Side-chain changes in a minibinder against adenine phosphoribosyltransferase

The target is adenine phosphoribosyltransferase from Alkaliphilus metalliredigens: MNLDSKIRVIEDFPKKGISFKDITTLLKDKEAFRSMVDQLSDQLIDLDIDIVVGPEARGFLVGAPVAYKIGAGFVPIRKPGKLPGETISYEYELEYGTDSLEIHTDAIQPGQRVAILDDLLATGGTVVATAKLIEELGGEVVSINFLIELGFLNGGEVLKGYSVKSLLKY

The starting design is a 65-residue minibinder: GESEEEKAKKLLLKFWEEFQKVLKAFRRRKGAPVDEGELSQSDLVLLAQMGRPFEEEYGLVVVVN

This is the structural model for those sequences.
């Protein structure tokens, strides 16, 4: 199935050269949603993945169904203060401030094979922070997979050294 | 009745107006021309980072053509 055809586009609005893609039309279409999950799962099924990690919020929507499909566990990454219990955190810089992410200290056991799934690769900051947290817990980041990659932001450059795949690249 | 596309455009316009305010301050801080119509690479990074909470809530993804 061509997933790109299932994403609504608001072209050149509000400015020429800037378009917005609405993935909710893909998510609500039962055949498109299944195809997305199947395609992402096919990229991972032979990698012996123990845990799929997904950052909030759309990483949950993509990662959890894939984890189920491939027989892995699912672990969320969340903004500070959202996870109960003991966490570790990673802070990273933005153009206009900082952001940070948390994972439970017991989320991953040393040596577990981990895939990171999210809907979007933009600048790569969220994903790098996620990978750092996993590695701090002793996990091995085996694969990083996205529905969408925005090539013009060069997020792939900060992910050199990892296996990175995207279903759609713009 | 308002269509889904019309609702999305209203949200995008509101986001874009907020982005323009931040962009002017951002450009002023960096010493760039404030009223330049073209977005530089650093402007696009700012757009992506400001857009993240908006994209997370509404499922819209910013793409530059």

The binder lays a strand along target Ser19 to Lys21, pairing backbone to backbone. Its first helix covers a hydrophobic patch formed by target Ile10, Phe13, Pro14 and Phe20, while its second helix reaches target Glu95, Tyr96, Asp118 and Phe152. All structures and binding effects described here are computed predictions, not measurements. Each round mutates the parent sequence, the best design so far, and is judged against it.

1. Glu55Ala, in the second helix, makes no real difference to the calculation. The hydrogen bond to target Arg58 comes from the backbone, so alanine keeps it, which may explain why the side chain is dispensable. The parent sequence retains Glu55.

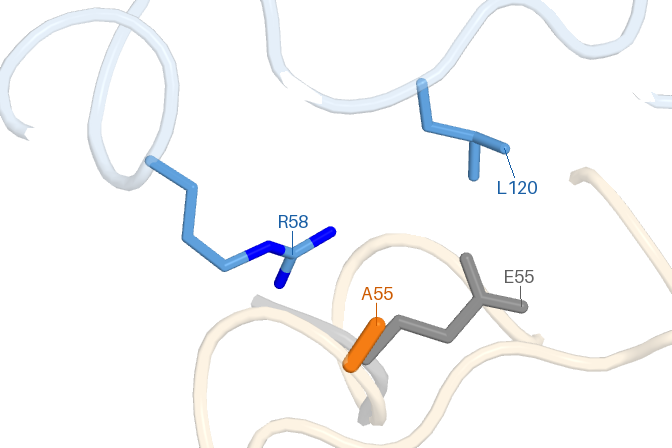
Glu55Ala near target Arg58 and Leu120, with the old side chain in gray, the new one in orange and target residues in blue. The close-ups each come from a single predicted structure, whose polar contacts are dashed; the text follows the consensus of the predictions, so the two can differ.

2. Gly37Glu and Tyr58Thr are together favored by the calculation, and both are carried forward. Binder loop position 37 keeps its backbone hydrogen bond to target Lys15. At the end of the second helix, tyrosine only grazes target Thr24, and the smaller threonine lightly brushes target Asp22, Thr24 and Arg58. Elsewhere, binder Glu4 and Phe15 gain packing against target Arg8 and Phe20, respectively, although binder Glu55 nears the like-charged target Asp119. Neither mutation can be credited alone.

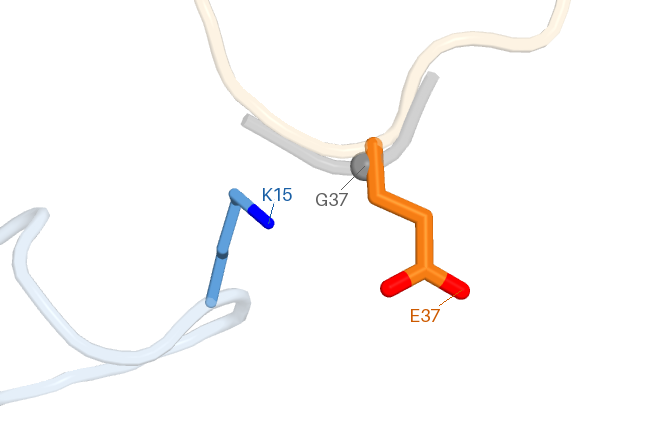
Gly37Glu beside target Lys15.

3. The calculation disfavors Thr58Glu combined with Val64Met. Glutamate gives up threonine's light contacts. On the binder strand, valine rests against target Ile18 and Phe152, whereas methionine only skims target Ile18 and Ser19. Lost hydrophobic packing is a plausible cost, though the two effects cannot be separated.

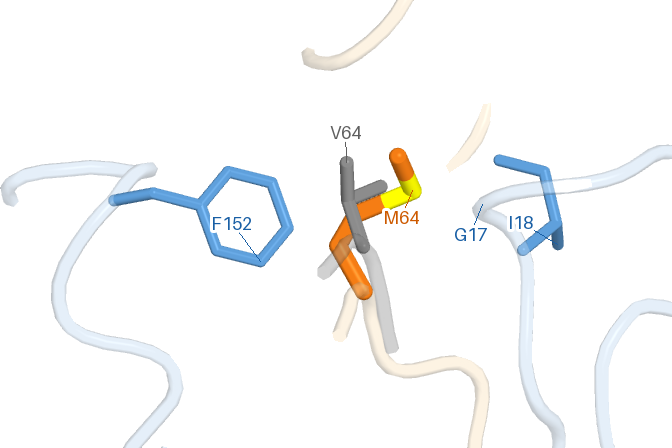
Val64Met with target Gly17, Ile18 and Phe152.

4. Val63Ile is disfavored. This strand residue keeps its backbone bond to target Ser19 and its packing with target Lys21 and Tyr170, and its side chain now also meets target Ser19 and Leu150. Binder Val61, however, shifts its packing from target Leu150 to Lys21. The extra carbon may displace a neighbor in an already filled space.

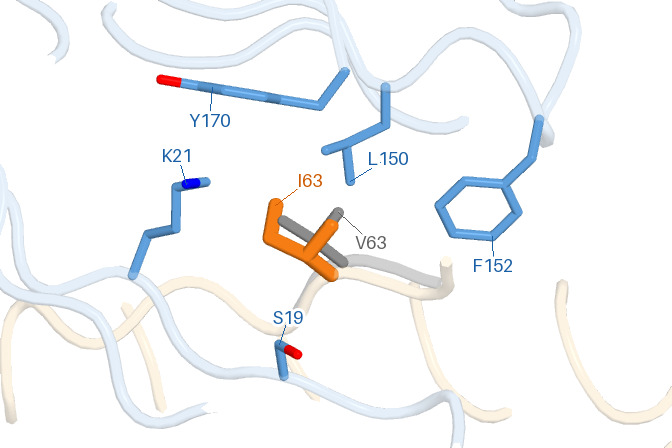
Val63Ile among target Ser19, Lys21, Leu150, Phe152 and Tyr170.

5. Glu4Val, early in the first helix, is disfavored by the calculation. Glutamate forms salt bridges with target Arg8 and Lys28. Valine still lies against that arginine but can pair with neither charge, suggesting that this basic spot prefers an acid.

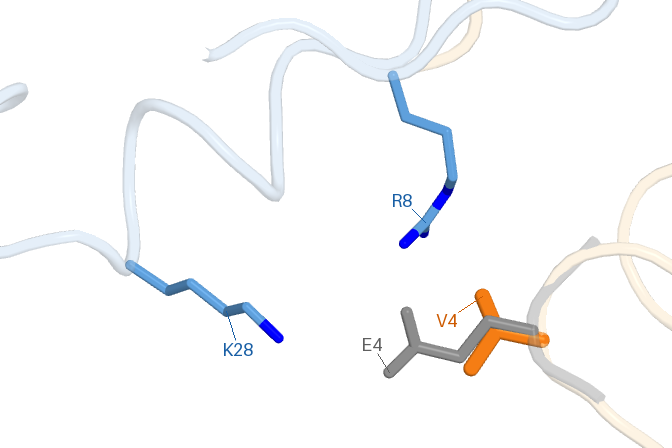
Glu4Val facing target Arg8 and Lys28.

6. Gly59Tyr with Val63Gln comes out disfavored. In the loop before the binder strand, tyrosine keeps the backbone bond to target Ile23 and adds packing against target Ile23, Thr24, Leu27, Arg58 and Leu61. Glutamine replaces valine's packing against target Lys21 with a hydrogen bond, and binder Arg52 loses its salt bridge to target Asp119. The added contacts apparently fail to repay the disturbance, which either mutation could cause.

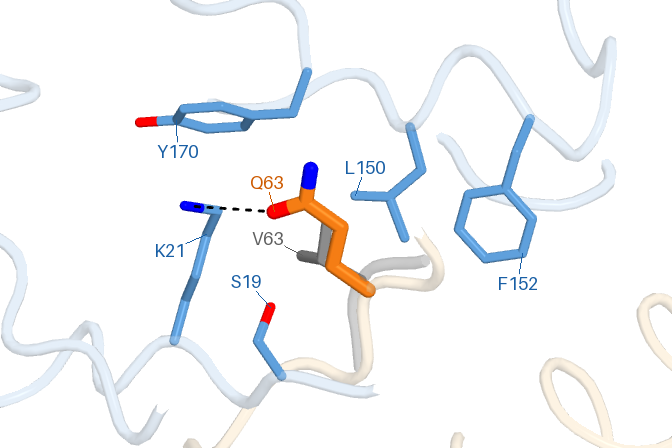
Val63Gln with target Ser19, Lys21, Leu150, Phe152 and Tyr170.

7. Gln49Asn plus Gly59Lys is strongly disfavored. In the parent sequence, Gln49 on the second helix lies against target Leu94, Glu95 and Tyr96 and hydrogen-bonds to the Glu95 backbone, while Gly59 bonds to target Ile23. The variant cannot be placed reliably, so its contacts are unknown. Asparagine may be too short, or the loop may need glycine's flexibility.

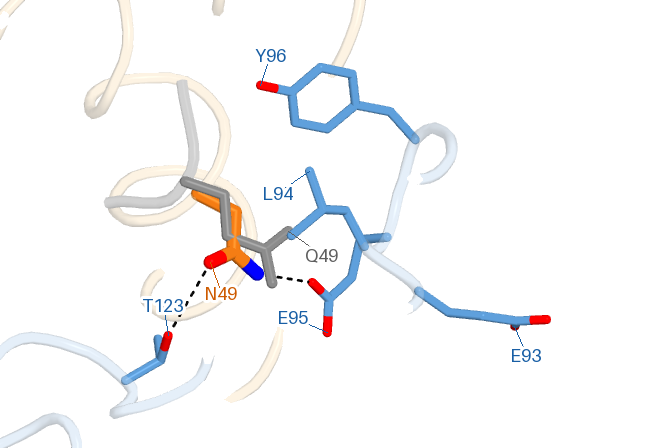
Gln49Asn near target Glu93, Leu94, Glu95, Tyr96 and Thr123.

8. The calculation disfavors Gln41Ile, in the second helix. The glutamine amide hydrogen-bonds to the backbone of target Phe152. Isoleucine has no polar group to do so and finds no lasting contact instead, which probably accounts for the loss.

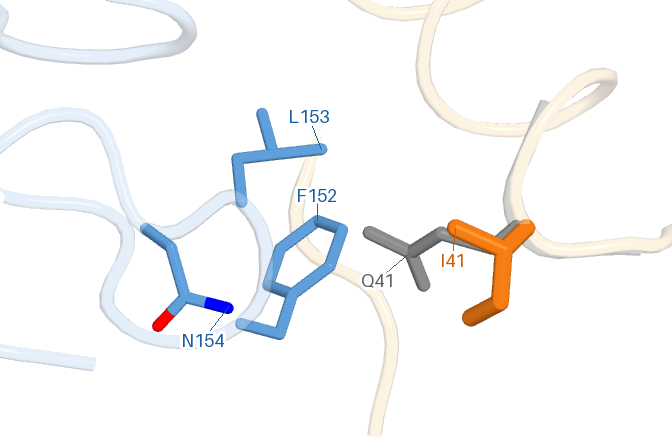
Gln41Ile beside target Phe152, Leu153 and Asn154.

9. Leu46Lys and Val61Tyr are disfavored as a pair, and the model gives no dependable placement for them. In the parent sequence, Leu46 on the second helix contacts target Glu95 and Tyr96, and Val61 on the strand nestles against target Leu120 and Leu150. Charge at the first position or bulk at the second could spoil that packing.

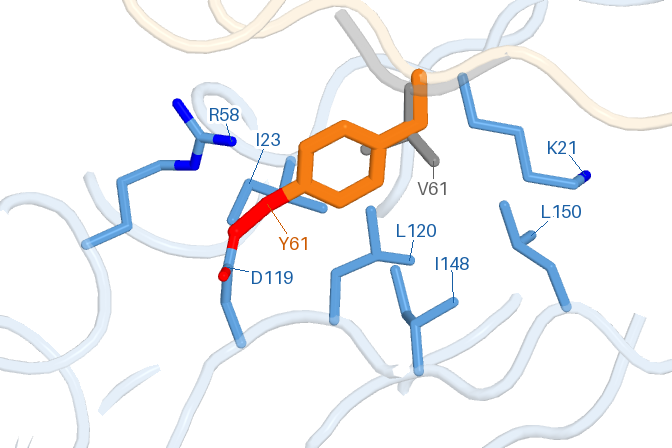
Val61Tyr among target Lys21, Ile23, Arg58, Asp119, Leu120, Ile148 and Leu150.

10. Glu4Asp and Lys9Glu, both in the first helix, are jointly disfavored. The shorter aspartate keeps the salt bridge to target Arg8 but loses the one to target Lys28. Binder position 9 still touches target Phe13 but no longer Ile10. Reduced reach may matter at either position, and a new salt bridge from binder Glu56 to target Lys79 does not rescue the pair.

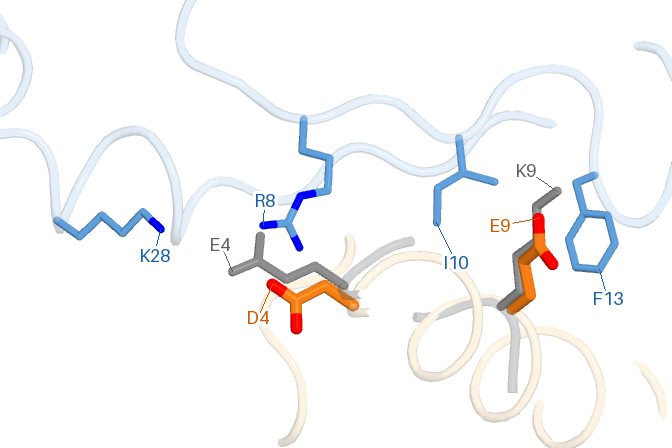
Lys9Glu and Glu4Asp with target Arg8, Ile10, Phe13 and Lys28.

11. Val61Glu is disfavored by the calculation. The backbone bond to target Lys21 and packing against target Leu120 survive, but the side chain leaves target Leu150 and brings negative charge close to target Asp119. Binder Gly59 also loses its bond to target Ile23. Together with round 9, this suggests a site suited to a compact, nonpolar residue.

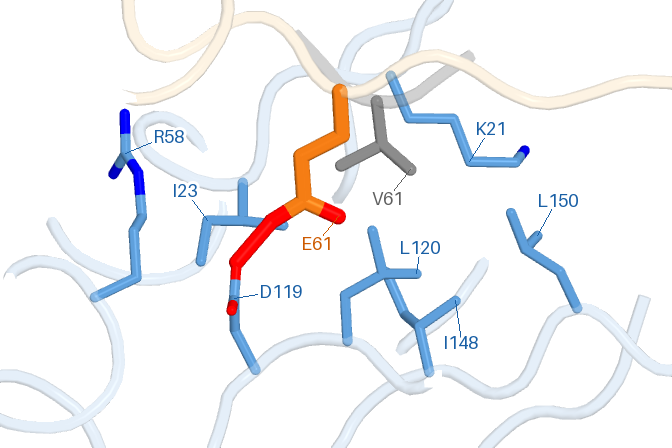
Val61Glu among target Lys21, Ile23, Arg58, Asp119, Leu120, Ile148 and Leu150.

12. Combining Leu13Tyr with Thr58Glu is disfavored. Tyrosine in the first helix meets target Phe13 just as leucine does, and glutamate again loses threonine's light contacts. Binder Ala48 and Arg52 also lose their interactions with target Leu153 and Asp119, respectively. Thr58Glu is shared with round 3, which makes it suspect without isolating it.

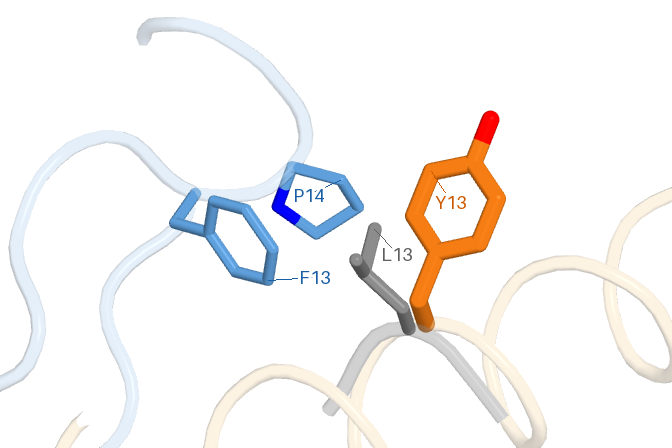
Leu13Tyr beside target Phe13 and Pro14.

13. The calculation favors Phe26Tyr, which joins the parent sequence. The ring, late in the first helix, still rests against target Glu95, and the residue now hydrogen-bonds to it as well. The likely benefit is a hydroxyl partner for the carboxylate at no cost in packing.

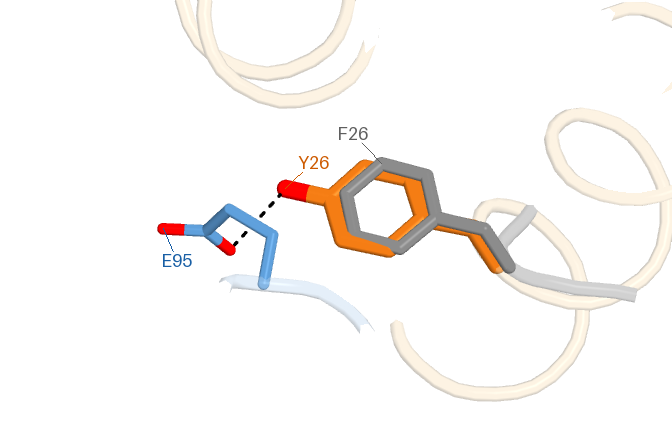
Phe26Tyr next to target Glu95.

14. Ala48Gly, in the second helix, is favored and kept. Alanine packs against target Leu153, while glycine only grazes target Ala122 and Leu153. Binder Glu55 gains contact with target Leu120, perhaps because the helix settles differently. Glycine usually destabilizes helices, and the contacts do not clearly explain this gain.

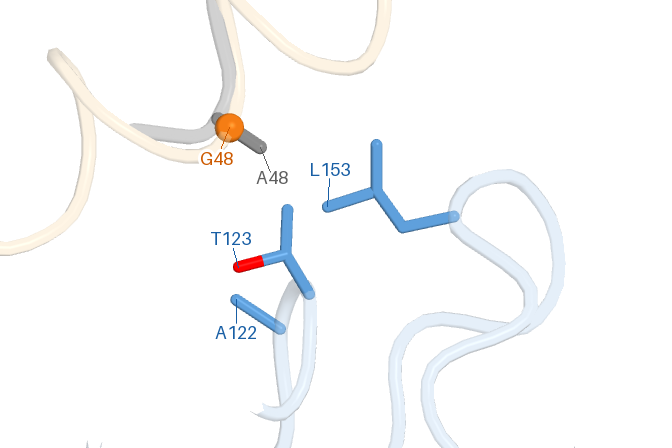
Ala48Gly near target Ala122, Thr123 and Leu153.

15. Leu12Ile is strongly favored by the calculation and carried forward. From the first helix, both isomers contact target Ile10, Phe13 and Phe20, but isoleucine also reaches target Pro14. Branching nearer the backbone may fit this hydrophobic patch better, although the contact change is modest for so large an effect.

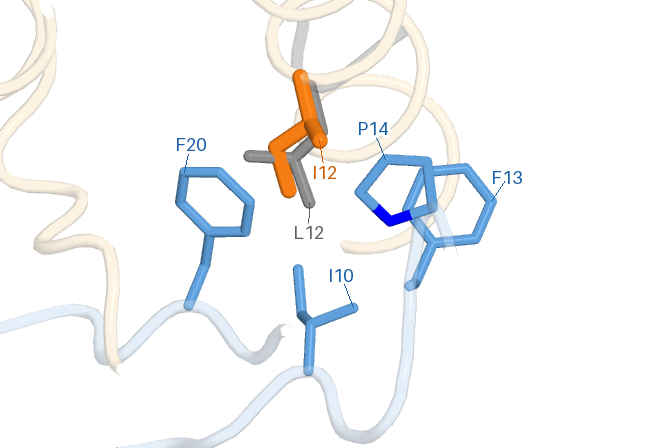
Leu12Ile with target Ile10, Phe13, Pro14 and Phe20.

16. Leu39Lys together with Phe54Asn is heavily disfavored, leaving no trustworthy model of the complex. In the parent sequence, loop residue Leu39 just brushes target Ile18, and Phe54 on the second helix lies against target Phe20. Making both polar may remove packing at the interface or within the binder itself.

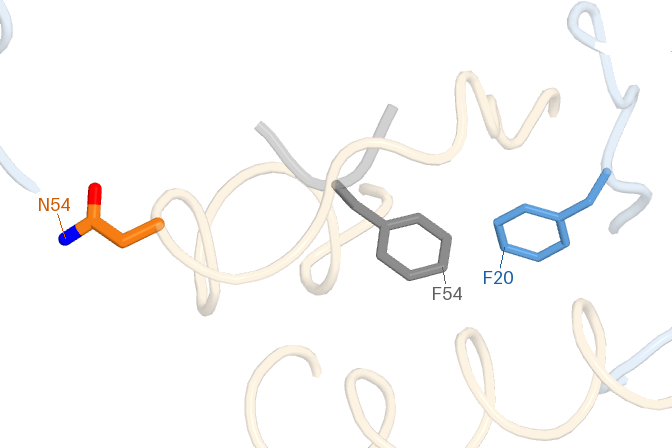
Phe54Asn near target Phe20, with the variant overlaid on the pose of the parent sequence.

17. Val22Met is about neutral in the calculation and is not adopted. Either side chain reaches from the first helix to target Tyr96, so the added length seems to offer nothing.

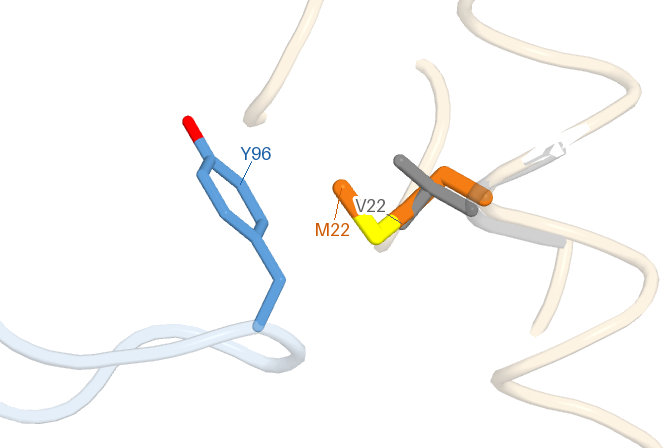
Val22Met beside target Tyr96.

18. Arg29Lys is neither favored nor disfavored, and arginine stays. At the end of the first helix, arginine hydrogen-bonds to the backbone of target Glu95, while lysine makes no persistent contact. That bond apparently contributes little.

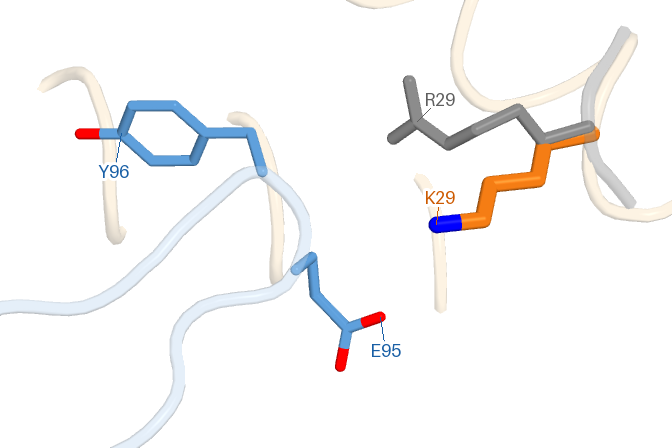
Arg29Lys near target Glu95 and Tyr96.

The best design comes from round 15 and carries Leu12Ile, Phe26Tyr, Gly37Glu, Ala48Gly and Tyr58Thr. The calculation strongly favors it over the start and models its interface with confidence.

Its sequence is: GESEEEKAKKLILKFWEEFQKVLKAYRRRKGAPVDEEELSQSDLVLLGQMGRPFEEETGLVVVVN

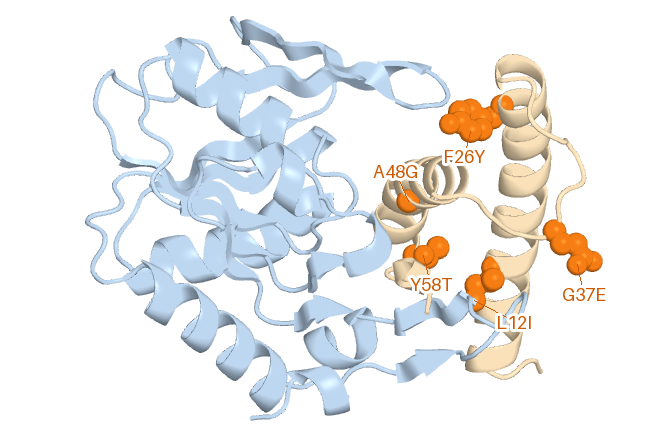
The final complex, with the target in pale blue, the binder in pale orange and side chains that differ from the start as orange spheres.

Against this target, the predictions favor a binder strand that pairs with the target backbone and carries compact hydrophobic side chains, namely valine at binder positions 61 and 63, and probably 64. Over the patch around target Phe13 and Phe20, they strongly prefer isoleucine to leucine at binder position 12. They also favor polar groups that reach specific partners: binder Glu4 for target Arg8 and Lys28, binder Tyr26 for target Glu95, and binder Gln41 for the backbone of target Phe152.

Elsewhere on the binder, the predictions prefer Gly48 to alanine and favor Glu37 with Thr58 as a pair. Leu46, Gln49, Phe54 and Gly59 look worth keeping, though only paired mutations support this, while positions 22, 29 and 55 tolerate the changes tried. The predictions argue against adding bulk to the strand, putting an acid at binder position 61 beside target Asp119, or replacing the polar side chains at binder positions 4 and 41 with hydrophobic ones.